Side-chain replacements in a minibinder against fructose-bisphosphate aldolase

The target is a eukaryotic fructose-bisphosphate aldolase.

Target sequence: MDGEHSLEICQYWTTKVITECYKALCDYNVILEGTLLKPNMVLPGTSCKAQATPEQIGRATLTALQRSVPVAVPAICFLSGGQSEEEATVNLNAINAIKDKRPWHVTFSFGRALQKSALLTWAKDPSNMQAVHEVFLRRCKANSEAVQGIYGGDAATSESKQSLFTKNYTY

Starting binder sequence: GLKLLSRDKVDTLIILELEDDDGNHYLVSFDEYDPSTYNVMYQKDGDAYIAEFYNGKIIDVEVYRPNQ

Predicted complex (target, then binder):
């Protein structure tokens, strides 16, 4: 299954699942203006990941949302879904760069996709909170540019490209 | 308590640096659209943590140990 076909399947099911969610919320008289949607982006499966471009991901994601998310919802806050910091930023940018209908504020939920590089910096140099703060603010600036659709890729580092899936973590 | 050392805002993201009575530092971040969900970066026993909170309760934790 190639990346474009994997995207088509993911777009289809994302659209269906979100539609069912909003039907249920409406059936229980939930006031949508007081809610936030926290979905995953429409991504290819991990085995097909290299076969889909940010532009394809952005279109598939925006199309799924246009078909399923009521205008009354104030914002859509994407989860990382295992994307690296840079992947998440680039794909958010691709969604927001499309000149099309986006009636909701489309942004990124804060978590590992913004903070992995800062966490790694702090683990390597525990006494240097200033460096941690600067690294974190750099990722925040990159995502602010991605919300506007104008991110150029200049915040990428080897650390920010690391996958956010890790094994052997403890609580 | 906690002492606020700095506050930054980038777009909708709020970033707070806090210090407890023992001098430990915390970096707290949340989106102004979703303040009930926030992330706290902190250190304990030489390890670095990020914990995701929902309404004051931990719902996820990631740890990075410097020598692993």
């Amino acid at each position: 299954m190639d990346g474009e076909h994997s995207l088509e399947i993911c777009q289809y099911w994302t659209t269906k699942v979100i539609t069912e969610c909003y039907k249920a919320l409406c059936d229980y008289n939930v006031i949508l203006e007081g809610t936030l949607l926290k979905p995953n982006m429409v991504l290819p499966g991990t085995s097909c990941k290299a076969q889909a471009t940010p532009e394809q991901i952005g279109r598939a994601t925006l199309t799924a949302l246009q078909r399923s998310v009521p205008v009354a919802v104030p914002a859509i806050c994407f989860l990382s879904g295992g994307q690296s910091e840079e992947e998440a930023t680039v794909n958010l940018n691709a969604i927001n760069a499309i000149k099309d209908k986006r009636p909701w504020h489309v942004t990124f939920s804060f978590g590992r996709a913004l903070q992995k590089s800062a966490l790694l910096t702090w683990a390597k140099d525990p006494s240097n909170m200033q460096a941690v703060h600067e690294v974190f603010l750099r990722r925040c600036k990159a995502n602010s540019e991605a919300v506007q659709g104008i991110y150029g890729g200049d915040a990428a580092t080897s650390e920010s490209k690391q996958s956010l899936f890790t094994k052997n973590y403890t609580y | 308590g906690l002492k606020l050392l700095s506050r930054d805002k980038v777009d909708t993201l709020i970033i707070l640096e806090l210090e407890d009575d023992d001098g430990n530092h915390y970096l707290v971040s949340f989106d102004e659209y979703d303040p009930s969900t926030y992330n706290v970066m902190y250190q304990k026993d030489g390890d670095a943590y990020i914990a995701e909170f929902y309404n004051g309760k931990i719902i996820d934790v990631e740890v990075y140990r410097p020598n692993q």

All structures and binding effects described here are computed, and none is measured.

The first design makes the replacement V61A. In the modelled complex, this variant binds about as favorably as the starting binder, which remains the incumbent. Valine and alanine at this strand position both merely graze the target's Arg112, so the shorter side chain has little to lose.

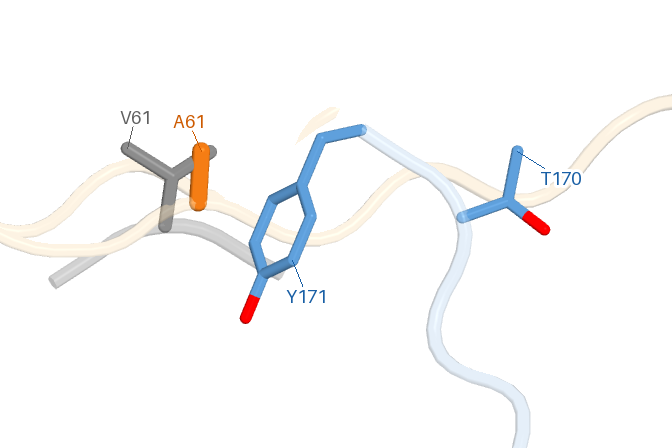
V61A near the target's Thr170 and Tyr171, with the old side chain gray, the new one orange and target residues blue. Throughout, dashed lines are the polar contacts of just the one model drawn; only those that persist from model to model count as bonds in the text.

Introducing D8Y+V10I has no appreciable predicted effect on binding, and the incumbent stays. In the binder's first strand, Asp8 hydrogen-bonds to the target's His133 and rests against Leu137, whereas Tyr8 only packs against His133. Ile10 keeps valine's contact with the target's Cys140 and also reaches Leu137. Added nonpolar contact may offset the lost hydrogen bond.

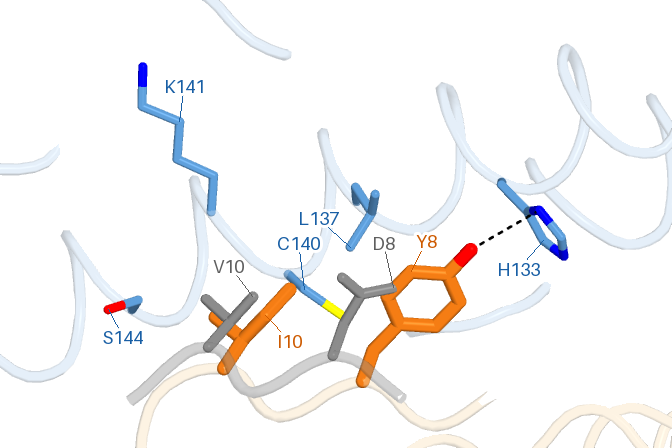
D8Y+V10I with the target's His133, Leu137, Cys140, Lys141 and Ser144.

The F30Y variant's modelled binding parallels that of the incumbent, which is retained. Neither ring at this strand position touches the target steadily, so the added hydroxyl has no evident partner there.

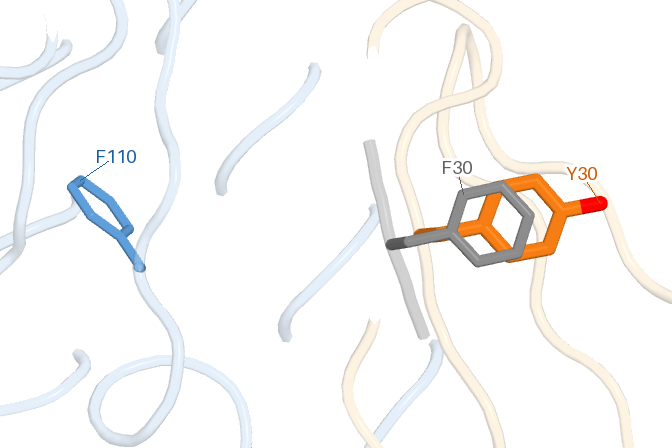
F30Y with the target's Phe110.

According to the prediction, the Q43F variant binds far better than the incumbent and takes its place. The binder's Gln43, in the fourth strand, lay against the target's Trp122 and Pro126 and hydrogen-bonded to the Trp122 backbone. Phe43 gives up that bond and packs against Trp122 and Met129, a greasy surface that plausibly suits an aromatic ring better than an amide. The whole pose shifts, bringing the binder's Val10, Ile15 and Ala48 against the target's Lys141, Leu137 and Trp122, respectively, while some other contacts with Trp122 and Met129 lapse.

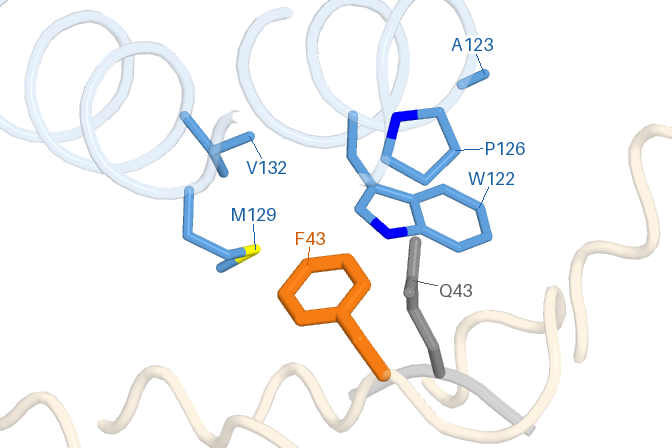
Q43F with the target's Trp122, Ala123, Pro126, Met129 and Val132.

Introduced into the incumbent, S36D+E62D produces a predicted gain in binding, and both replacements are carried forward. Binder position 36, in a loop, makes no steady target contact with either residue. In the sixth strand, Asp62 preserves glutamate's salt bridge to the target's Arg112 on a shorter side chain, which may cost less flexibility to hold in place. The binder's Phe43 also gains contact with the target's Leu119. Neither replacement can be credited alone.

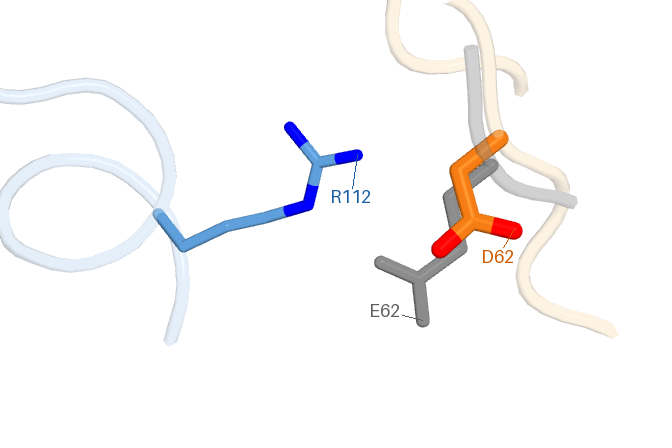
E62D with the target's Arg112.

V10E+D60G is expected to leave the binder less able to bind, and is set aside. Glu10 still touches the target's Cys140 and Lys141, but puts a charge where valine was nonpolar. Gly60 loses aspartate's salt bridge to the target's Arg112, and glycine also tends to weaken a strand. Either could account for the decline.

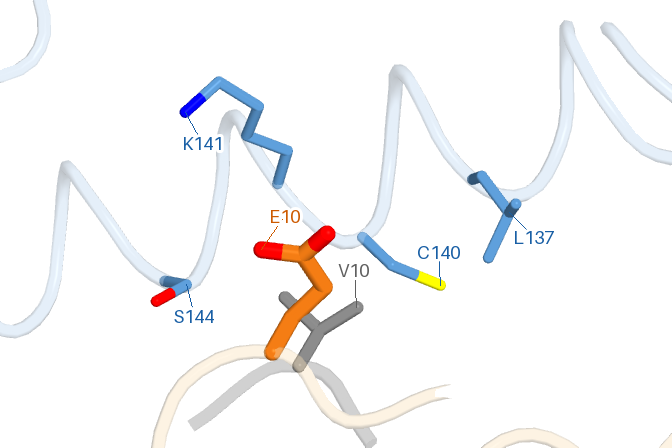
V10E with the target's Leu137, Cys140, Lys141 and Ser144.

In simulations, the V10I+F43Y variant is predicted to bind far less favorably than the incumbent, which stands. Ile10 keeps the target's Cys140 but loses Lys141. Tyr43 stays on the target's Trp122 but trades Leu119 and Met129 for Pro126, suggesting that its hydroxyl fits poorly in the nonpolar site. Since V10I was tolerated earlier in another pairing, tyrosine is the likelier cause, though it is not tested alone.

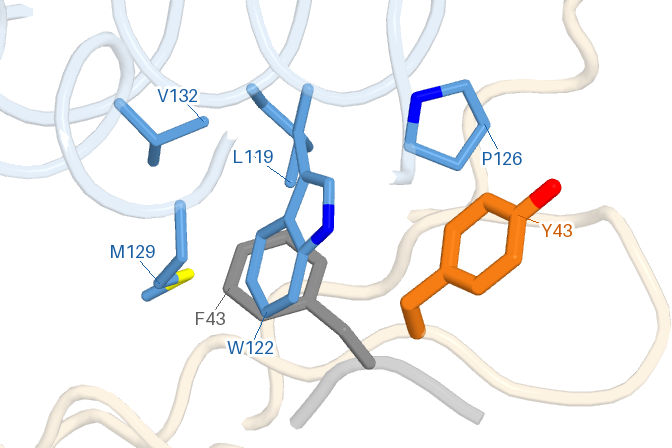
F43Y with the target's Leu119, Trp122, Pro126, Met129 and Val132.

When introduced together, D8F+A48L severely impairs predicted binding and is discarded. The variant cannot be placed on the target reliably, so its contacts are unknown. Phe8 cannot form aspartate's hydrogen bond to the target's His133, although an earlier design tolerated tyrosine here. Leu48 may be too bulky where alanine, in the fifth strand, sits against the target's Trp122, but this is conjecture.

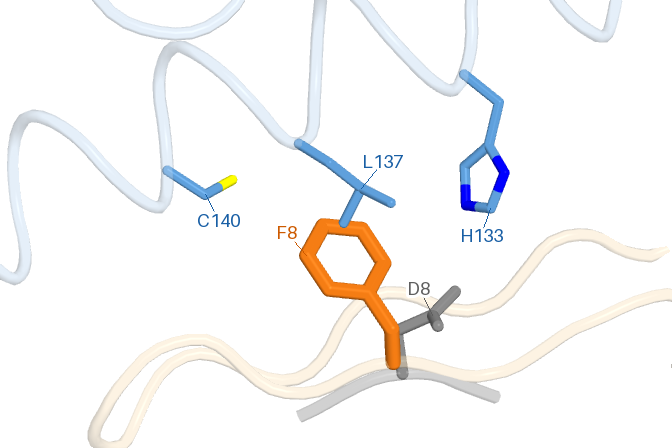
D8F laid onto the earlier design's pose, with the target's His133, Leu137 and Cys140.

The V10N+I15E variant's computed binding falls far below the incumbent's, and neither replacement is kept. Asn10 holds the target's Lys141 but loses Cys140. In the second strand, Glu15 touches the same target residues as isoleucine did, Phe136, Leu137 and Cys140, but presses a carboxylate against a nonpolar patch, probably at the cost of shedding water. The binder's Asp8 also loses its hydrogen bond to His133, while its Glu17 gains one.

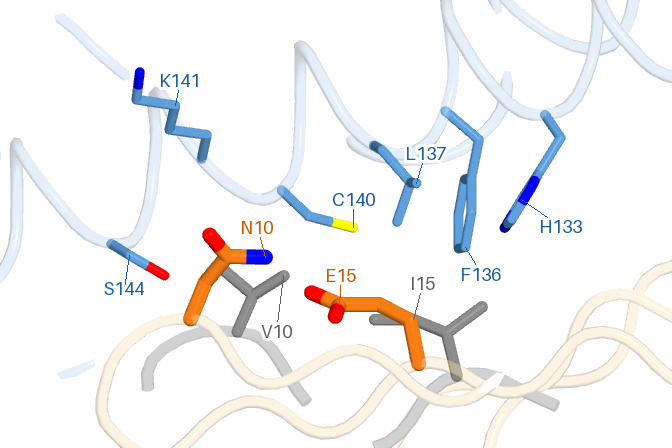
V10N+I15E with the target's His133, Phe136, Leu137, Cys140, Lys141 and Ser144.

The prediction has I15A+Y33M binding worse than the incumbent, which again stays. Ala15 still meets the target's Phe136 but no longer reaches Leu137 or Cys140. In a binder loop, Met33 keeps tyrosine's contact with the target's His105 and loses Ala75. Thinner coverage of the nonpolar patch is a plausible cause, though the pair's effects cannot be separated.

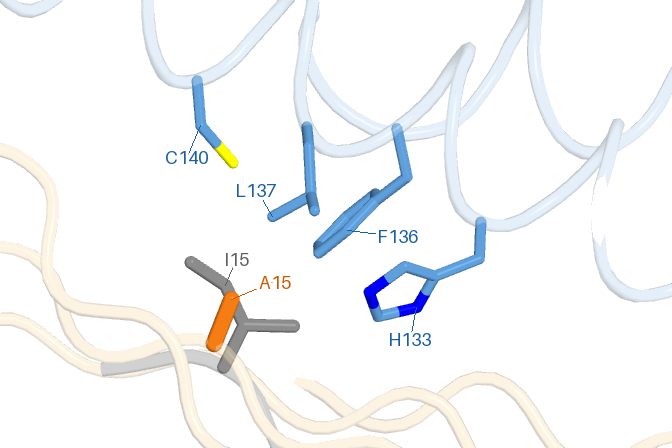
I15A with the target's His133, Phe136, Leu137 and Cys140.

Placed in the incumbent, E17K+Y64F produces a loss in modelled binding and is dropped. The binder's Glu17 only brushed the target's Met129 and His133, while Lys17 lies against His133 with the opposite charge. Phe64, in the sixth strand, keeps tyrosine's contacts with the target's Leu119, Trp122 and Ala123. The contacts do not reveal whether the reversed charge or the missing hydroxyl matters.

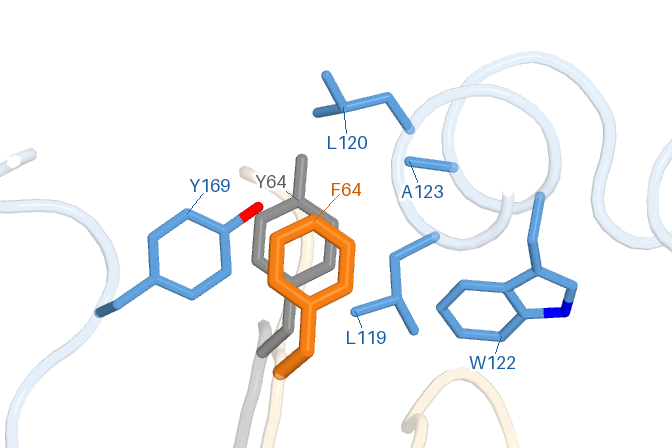
Y64F with the target's Leu119, Leu120, Trp122, Ala123 and Tyr169.

D34V+P66L is predicted to leave the binder far less able to bind, so the incumbent holds. Both replacements fall in loops. Val34 still touches the target's Leu36 but cannot keep aspartate's salt bridge to Lys38, and the binder's Thr37 loses its hydrogen bond to that lysine too. Leu66 adds the target's Pro126 to proline's contacts with Trp122 and Ala123, but lacks proline's rigidity. The lost polar pairing and a looser backbone may both contribute.

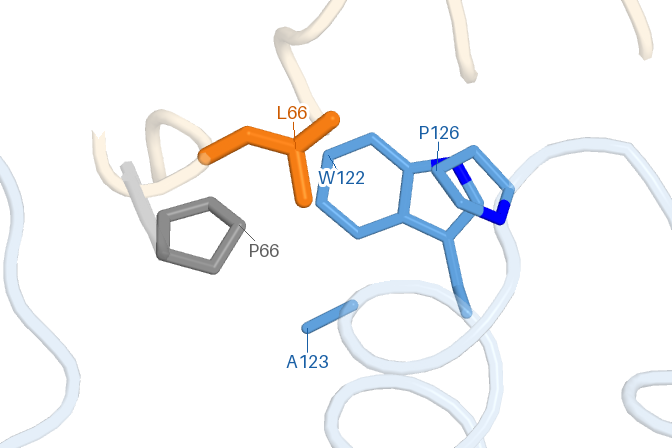
P66L with the target's Trp122, Ala123 and Pro126.

The S29A variant is predicted to bind less favorably than the incumbent and is not adopted. Serine and alanine in the third strand both touch the target's Phe136, and the binder even gains contacts with Asn168, Thr170 and Tyr171 at the target's end. The serine hydroxyl seems useful, but the contacts do not explain why.

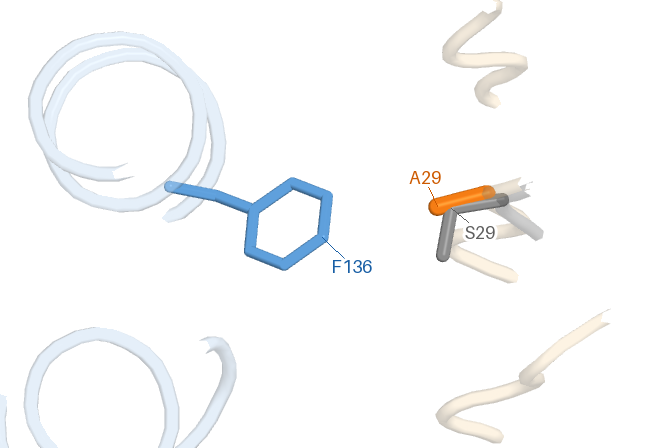
S29A with the target's Phe136.

Introducing E17V+N39I greatly impairs predicted binding, and the incumbent is unchanged. Val17 packs against the target's His133 but cannot hydrogen-bond through its side chain. In the fourth strand, Asn39 skimmed the target's Gly111 and Gln115, while Ile39 presses on Gly111. The binder's Asp8 loses its hydrogen bond to His133, and its Val10 leaves Cys140 and Lys141 for Ser144, suggesting that the pair unsettles the first strand's fit.

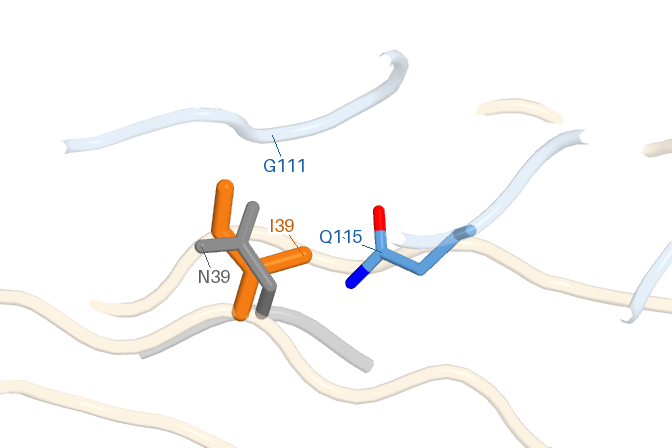
N39I with the target's Gly111 and Gln115.

The L13Y variant's computed binding roughly matches that of the incumbent, which is kept. In the second strand, Tyr13 retains leucine's contacts with the target's Phe108 and Cys140 and adds Leu114. There appears to be room for a ring, but no clear reward for it.

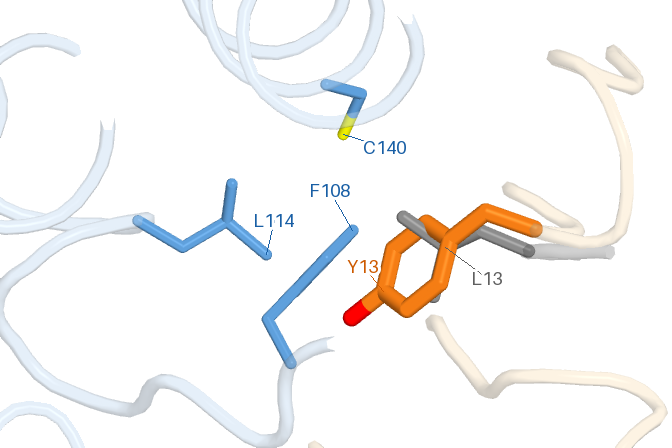
L13Y with the target's Phe108, Leu114 and Cys140.

According to the prediction, Y33L+V61A binds better than the incumbent and replaces it. Leu33 only grazes the target's Leu36 and His105, where tyrosine packed against Ala75 and His105. Ala61 brushes the target's Arg112, and the binder's Glu17 gains a hydrogen bond to His133. V61A alone was neutral in the starting binder, which hints at Y33L, but the background has changed. The contacts offer no firm explanation, since that hydrogen bond also appears in poorer designs.

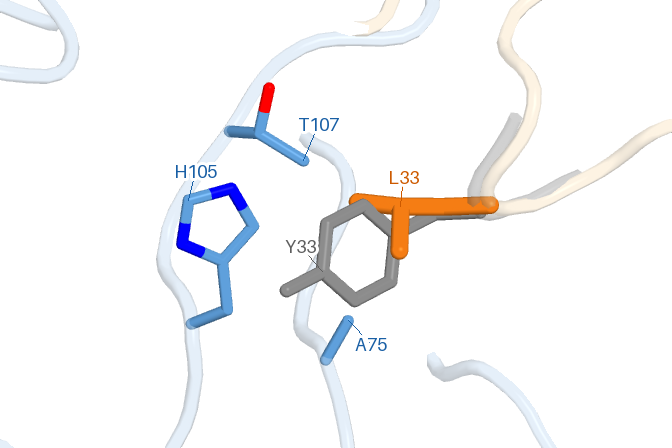
Y33L with the target's Ala75, His105 and Thr107.

The best design overall carries Y33L+S36D+Q43F+V61A+E62D and is predicted, with a confidently modelled interface, to bind far better than the starting binder.

Final binder sequence: GLKLLSRDKVDTLIILELEDDDGNHYLVSFDELDPDTYNVMYFKDGDAYIAEFYNGKIIDADVYRPNQ

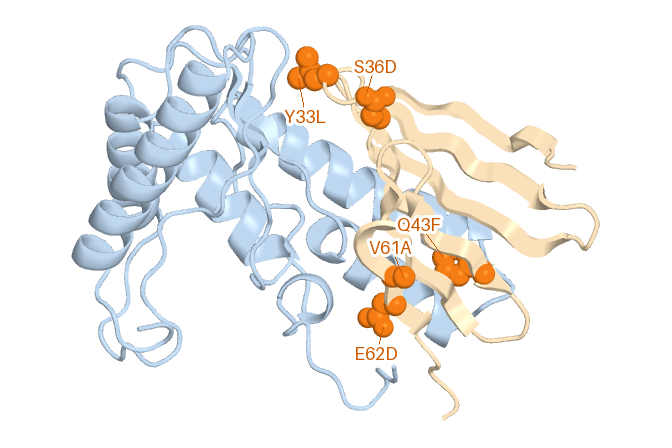
The final complex, with the target pale blue, the binder pale orange and side chains that differ from the start as orange spheres.

The predictions favor a binder whose strands lay nonpolar side chains across the target's helices. The clearest preference is for phenylalanine at binder position 43, against the target's Leu119, Trp122 and Met129, supported by the binder's Met41, Ala48, Ile50, Tyr64 and Pro66. Nonpolar residues at binder positions 10, 13 and 15 cover the target's Phe108, Phe136, Leu137 and Cys140, with either leucine or tyrosine serving at 13.

Around this core, the favored design pairs its Asp60 and Asp62 with the target's Arg112, its Asp34 and Thr37 with Lys38, and its Asp8 and Glu17 with His133. It keeps serine at 29 and needs no aromatic ring at 33. The predictions discourage polar or charged residues at 10 and 15, alanine at 15 or 29, tyrosine at 43, removal of the acids at 17, 34 or 60, and possibly bulk at 48. Most of these cautions come from paired replacements, so they are less certain than the preferences for Phe43 over glutamine and Ser29 over alanine.